The starting design was a 93-residue helical minibinder against an ABM domain-containing protein from Pseudomonadota. All structures here were generated by a model and all effects on binding were predicted from them, not measured.

Target sequence: MTEAIEVTTFRLNGRSCAEFVAANADIDAWLRRQPGFLSRRIAERDDGTIVDVLIWASAEAGRNAAGGIMTEMGQSPVHTMIDQRTVDWTVAPVRHSIV

Starting binder: DEERRRRRREKIIKLLEYLFNFLKTIPDYEEIPVDELEEAYEEFKEKHEDDEELVEEIKEFIKELIEELEENGLRRAAFLVENILEAIEEILD

Predicted structure:
């Protein structure tokens, strides 16, 4: 089974990265319950762009979680903070990794 | 059967609520034609019974919405809306 990386970049709708991170408390808990979730890193570029990186045990696990986030976490304020026009969303298999 | 149909209706209403809350977050969503979908949703909420014809209309409007989102380059938004449609279809099976 090959791990997968899910990288999503976006701008926020007038909200700070700190507010976005705080709003993700319930999403983080939900992610820990998803089959195949391994880790998450939320980063902020100098221009305020959010870089949200998840590692999944497989691409299928990542796709399954992405398919459920709206139906299971549709009440989350996180969805209102993301400027959807700026979203770049990629899932790719990991080909090399070191610690 | 009547309890199952009532639970089914309530799940569909919840999913549609998530959909509309999400759509309000899209900048310039007025360029996305949702009036007919909103009218159908409000009618569905006001009914106390399962209305298969209205649900099929709602599904068709959501399919049109997905196409509009894709045409406007909102690929992830379209994906999220498609997942709501798929969840509704699973409830109806």
């Amino acid at each position: 089974m090959t791990e997968a990386i899910e990288v999503t970049t976006f701008r926020l709708n007038g909200r700070s990265c700190a507010e976005f991170v705080a709003a993700n408390a319930d999403i983080d808990a939900w992610l820990r319950r998803q089959p195949g979730f391994l880790s998450r890193r939320i980063a902020e570029r100098d221009d305020g762009t959010i870089v949200d990186v998840l590692i999944w045990a497989s691409a299928e696990a990542g796709r399954n979680a992405a398919g459920g986030i709206m139906t299971e976490m549709g009440q989350s304020p996180v969805h209102t903070m993301i400027d959807q026009r700026t979203v770049d969303w990629t899932v790719a298999p990991v080909r090399h990794s070191i610690v | 059967d009547e309890e199952r149909r009532r639970r089914r209706r309530e799940k569909i209403i919840k999913l549609l609520e998530y959909l509309f809350n999400f759509l309000k977050t899209i900048p310039d969503y007025e360029e996305i034609p949702v009036d007919e979908l909103e009218e159908a949703y409000e009618e569905f909420k006001e009914k106390h019974e399962d209305d298969e014809e209205l649900v099929e209309e709602i599904k068709e409007f959501i399919k049109e919405l997905i196409e509009e989102l894709e045409e406007n380059g909102l690929r992830r938004a379209a994906f999220l809306v498609e997942n709501i449609l798929e969840a509704i279809e699973e409830i109806l099976d």

The binder sat against the target through helix 1, the loop after it, and helix 4 with its preceding loop. Binder Phe22, Leu80 and Ile84 surrounded target Met70, while binder Arg75, Arg76 and Phe79 met Trp89 on a target strand. Each mutant below changed the binder and was compared with the parent, meaning the top-ranked design at that point.

## Mutant 1: T25Q, F79N

Thr25 in helix 1 touched target Thr80, and Phe79 in helix 4 lay against target Ala66 and Trp89. The mutant ranked far worse and could not be placed reliably on the target. A small polar amide probably made a poor substitute for the ring on that nonpolar patch, though Gln25 may have contributed.

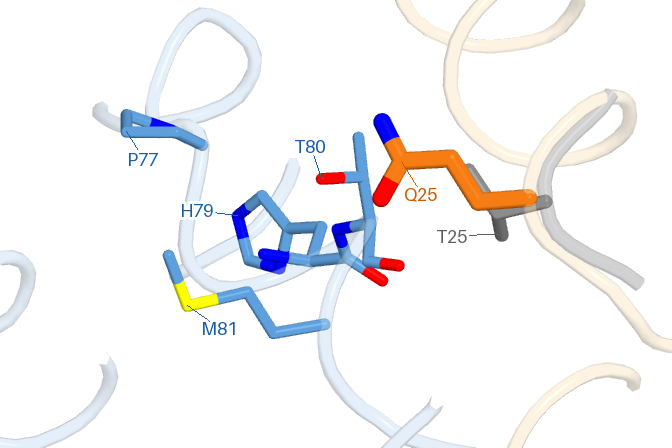
T25Q, overlaid on the parent's pose near target His79 and Thr80, with the old side chain gray, the new one orange and target residues blue. Dashes in these pictures mark polar contacts in a single prediction; the text counts only contacts that most of the models share.

## Mutant 2: E31Y, F79D

Loop residue Glu31 had no lasting target contact, whereas Phe79 covered target Ala66 and Trp89. This pair was predicted to impair binding severely, and no dependable pose emerged. Burying a carboxylate costs hydration, making Asp79 the likelier culprit.

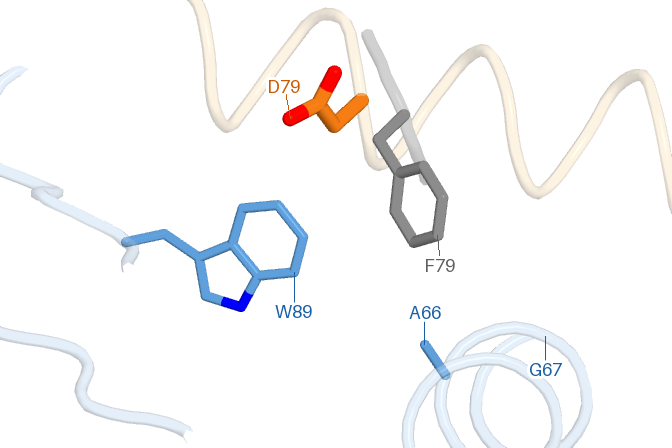
F79D beside target Ala66, Gly67 and Trp89.

## Mutant 3: E3S, L19A

Neither Glu3 nor Leu19, both in helix 1, consistently touched the target. The mutant was expected to be a much stronger binder and became the parent. The new residues also stayed off the target, but binder Ile26 gained contact with target Gln84. A smaller side chain at 19 may have let the helix and loop settle differently, although the contacts explain little of so large a gain.

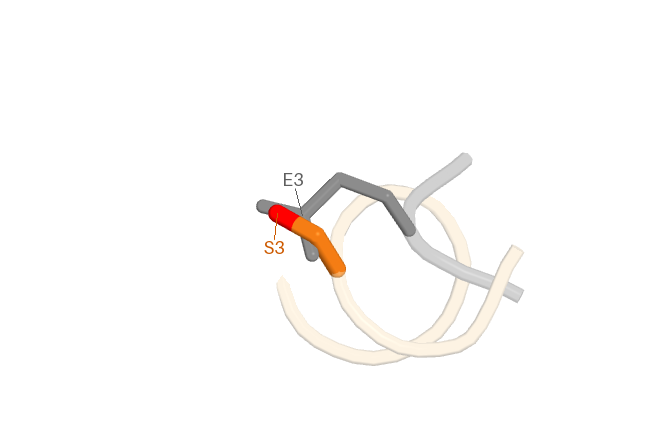
E3S, with no target residue close enough to draw.

## Mutant 4: L15D, R75Q

Leu15 in helix 1 rested on target Thr71, and Arg75 in helix 4 hydrogen-bonded to the backbone of target Trp89. The ranking fell sharply, and the model found no convincing placement. Putting charge at a hydrophobic contact and shortening a hydrogen-bond donor could each have hurt.

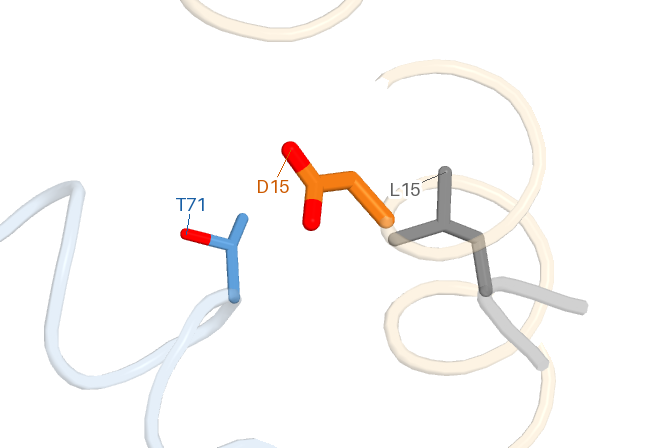
L15D next to target Thr71.

## Mutant 5: Y18V, R75Y

Tyr18 in helix 1 spanned target Thr71, Gly74 and Gln75, while Arg75 bonded to the target's Trp89 backbone. These mutations were predicted to impair binding. Val18 reached only Gly74, Tyr75 held no regular contact, and binder Ala77 lost its contact with target Gln84. Reduced coverage and the missing hydrogen bond were both plausible causes.

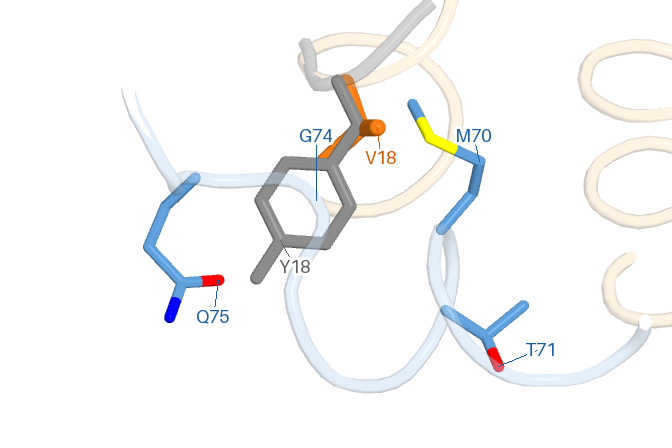
Y18V among target Met70, Thr71, Gly74 and Gln75.

## Mutant 6: T25S, L65I

Thr25 touched target Thr80, and Leu65 in helix 3 lay outside the interface. The mutant ranked better, so both mutations were carried forward. Ser25 kept the Thr80 contact and added a backbone hydrogen bond with target Asn13, while Ile65 remained off the target. Binder Pro27 gained target Asp83, and binder Tyr18 lost target Thr71. Removing a methyl group may have let the helix end sit closer, but an indirect effect of Ile65 could not be excluded.

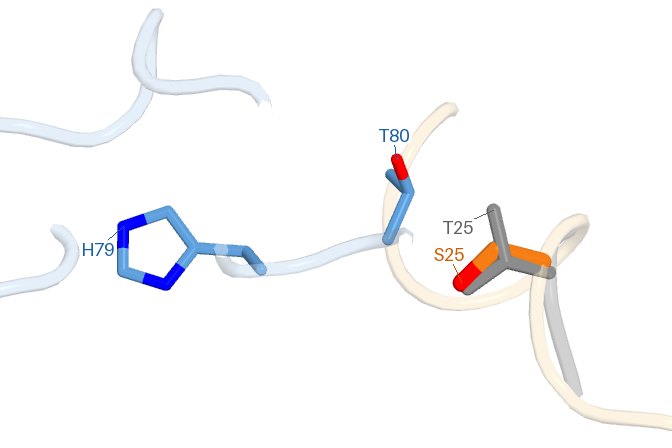
T25S beside target His79 and Thr80.

## Mutant 7: Y18I, R75K

Tyr18 now covered target Gly74 and Gln75, and Arg75 still bonded to target Trp89. A weaker binder was expected from this combination. Ile18 retained only Gly74, and Lys75 made no persistent contact. Positive charge alone apparently did not preserve the bond, perhaps because it needed arginine's reach and geometry.

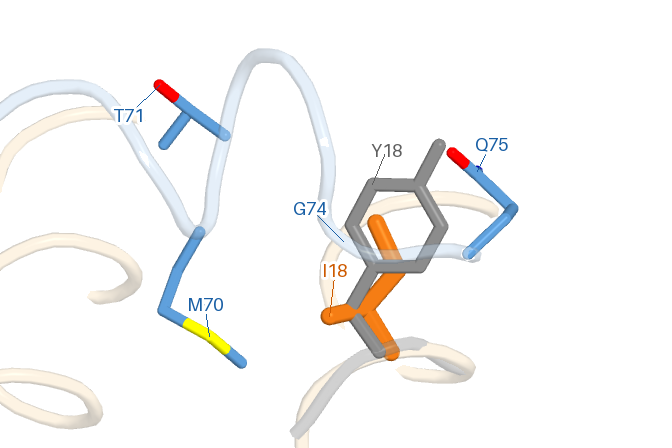
Y18I near target Gly74 and Gln75.

## Mutant 8: I26M, I84F

Ile26 in the loop contacted target Gln84, and Ile84 in helix 4 contacted target Met70. The result ranked much worse. Both contacts survived and Phe84 also reached target Thr71, but binder Ser25 and Pro27 lost their links to target Asn13 and Asp83. Either a bulky ring or a more flexible side chain in the loop may have shifted the fit.

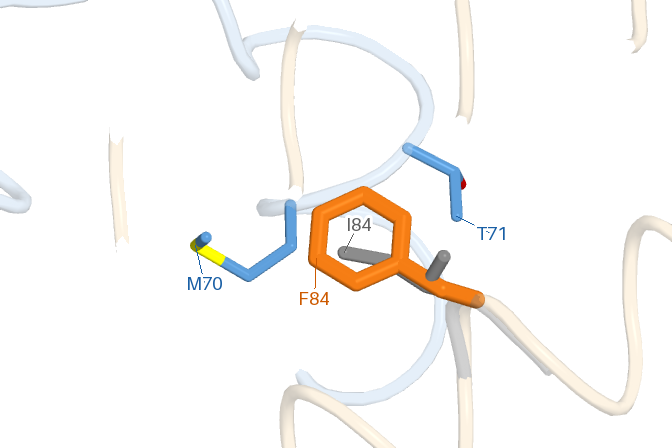
I84F against target Met70 and Thr71.

## Mutant 9: F22Y, L80F

Phe22 in helix 1 nestled among target Met70, His79 and Gln84, and Leu80 in helix 4 also met Met70. Enlarging both was predicted to impair binding greatly. Tyr22 added a hydrogen bond to Gln84, Phe80 reached target Ile69, and binder Tyr18 regained target Thr71. However, binder Ser25 lost its bond to target Asn13, and binder Pro27 left target Asp83 and Arg85. Crowding at the center probably displaced the loop.

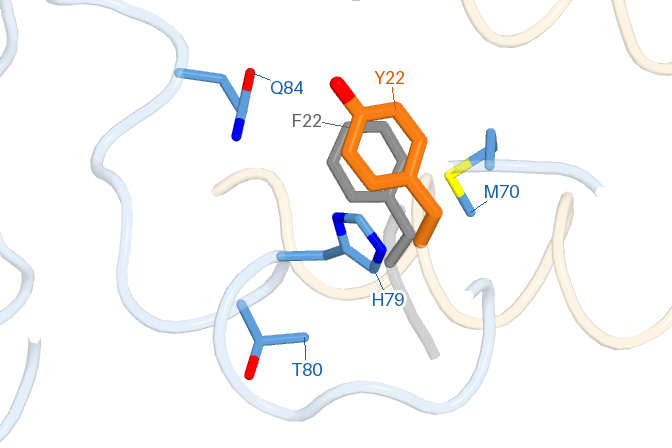
F22Y among target Met70, His79, Thr80 and Gln84.

## Mutant 10: P27E, F79L

Pro27 lay against target Asp83 and Arg85, and Phe79 against target Ala66, Gly67 and Trp89. This mutant ranked far below the parent, with no trustworthy pose. Leucine may have lacked the flat surface this patch suited, or glutamate may have loosened the loop and brought negative charge near Asp83.

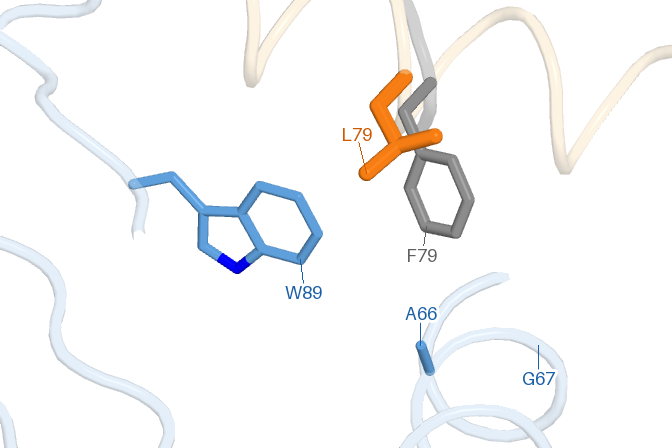
F79L facing target Ala66, Gly67 and Trp89.

## Mutant 11: Y18N, F22L

Tyr18 covered target Gly74 and Gln75, while Phe22 touched target Met70, His79 and Gln84. The mutant was expected to bind more weakly. Asn18 hydrogen-bonded to Gln75 and the Met70 backbone, and binder Glu17 and Asn21 formed further bonds nearby. Yet Leu22 missed His79, binder Ser25 and Pro27 lost target Asn13 and Asp83, and the salt bridge from binder Asp28 to target Arg85 disappeared. The new polar contacts seemingly could not offset those losses.

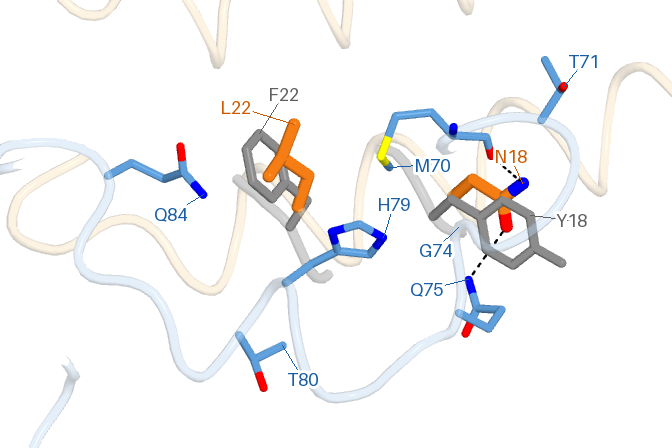
Y18N and F22L with target Met70, Gly74, Gln75, His79 and Gln84.

## Mutant 12: A77V, F79E

In helix 4, Ala77 touched target Gln84, and Phe79 covered target Ala66, Gly67 and Trp89. Predicted binding was badly impaired, and the placement became uncertain. A carboxylate again seemed ill suited to the nonpolar patch, and the larger valine may have added crowding.

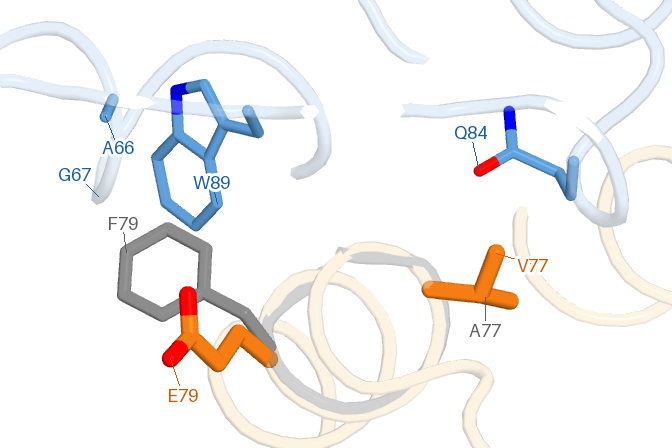
F79E and A77V, overlaid on the parent's pose, with target Ala66, Gly67, Gln84 and Trp89.

## Mutant 13: Y18F, F22M

The parent's Tyr18 met target Gly74 and Gln75, and its Phe22 met target Met70, His79 and Gln84. This pair ranked far worse. Phe18 kept its contacts and added target Met70 and Thr71, while Met22 lost His79. Flexible methionine probably filled the site less well than a rigid ring.

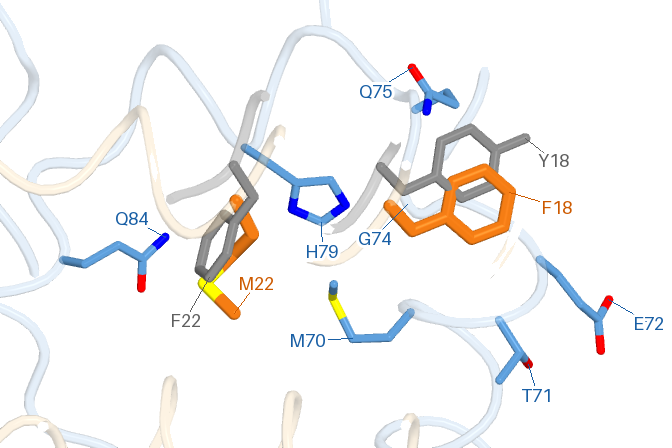
Y18F and F22M near target Met70, Thr71, Gly74, Gln75, His79 and Gln84.

## Mutant 14: Y18F, P27S

Tyr18 rested on target Gly74 and Gln75, and Pro27 on target Asp83 and Arg85. The ranking was essentially unchanged, and the parent was retained. Phe18 added target Thr71, while Ser27 lost contact. Binder Ser25 also lost target Asn13, and binder Asp28 and Leu74 lost Arg85, but binder Tyr29 engaged Arg85 and the target's Gln84 backbone, perhaps compensating. The tolerance of Y18F here pointed to F22M as the main problem in mutant 13.

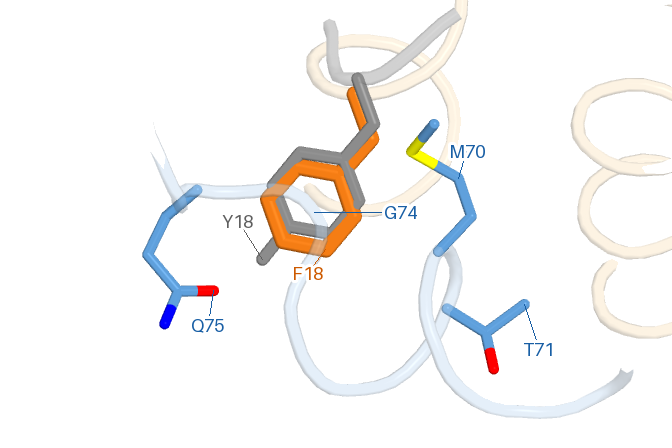
Y18F over target Thr71, Gly74 and Gln75.

## Mutant 15: F22L, I84V

Phe22 and Ile84 both contacted target Met70, with Phe22 also reaching target His79 and Gln84. A far weaker binder was predicted, and no credible pose was found. Shrinking both side chains likely left Met70 too loosely enclosed.

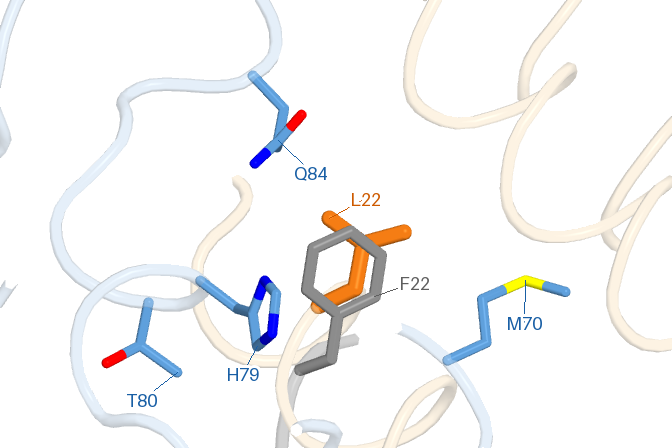
F22L near target Met70, His79, Thr80 and Gln84.

## Mutant 16: Y18I, N21Y

Tyr18 covered target Gly74 and Gln75, while Asn21 in helix 1 only grazed target Thr80. The mutant ranked worse. Tyr21 made fuller contact with Thr80, but Ile18 again reached only Gly74. A ring at 21 apparently could not replace the one at 18.

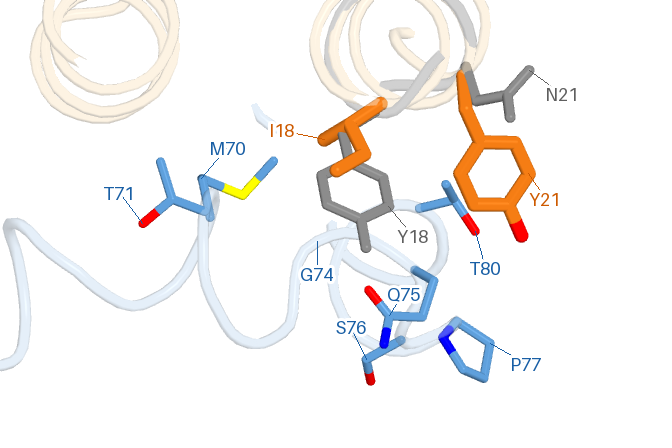
Y18I and N21Y along target Gly74, Gln75 and Thr80.

## What the predictions favored

The best design was mutant 6, carrying E3S, L19A, T25S and L65I. It ranked far better than the start and had a confidently predicted interface.

Final binder: DESRRRRRREKIIKLLEYAFNFLKSIPDYEEIPVDELEEAYEEFKEKHEDDEELVEEIKEFIKEIIEELEENGLRRAAFLVENILEAIEEILD

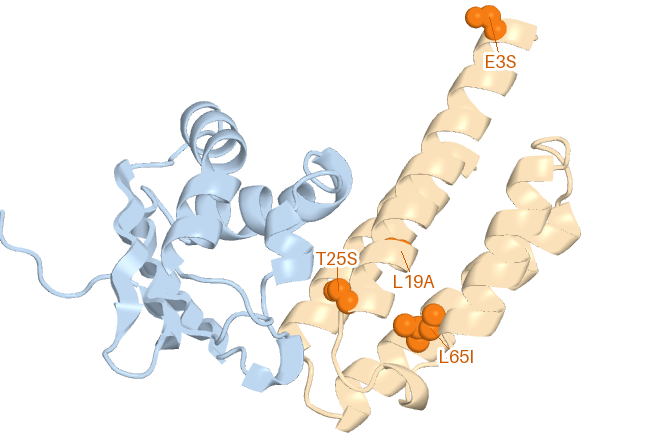
The final complex, with the target pale blue, the binder pale orange and the mutated side chains as orange spheres.

Because mutations came in pairs, preferences at single positions remained inferences. The predictions favored phenylalanine at binder position 79 against target Ala66, Gly67 and Trp89, and a snug set of binder Phe22, Leu80 and Ile84 around target Met70. They also favored tyrosine or phenylalanine at 18 over target Gly74 and Gln75, hydrophobic leucine at 15, and arginine at 75 to reach the target's Trp89 backbone. The gains came with smaller residues at 19 and 25, alongside new contacts from binder residues 25 to 27 to target Asn13, Asp83 and Gln84.

The changes to avoid were charge at binder positions 15 or 79, loss of the rings at 18, 22 or 79, and resizing the side chains around target Met70, even when that added hydrogen bonds or contacts.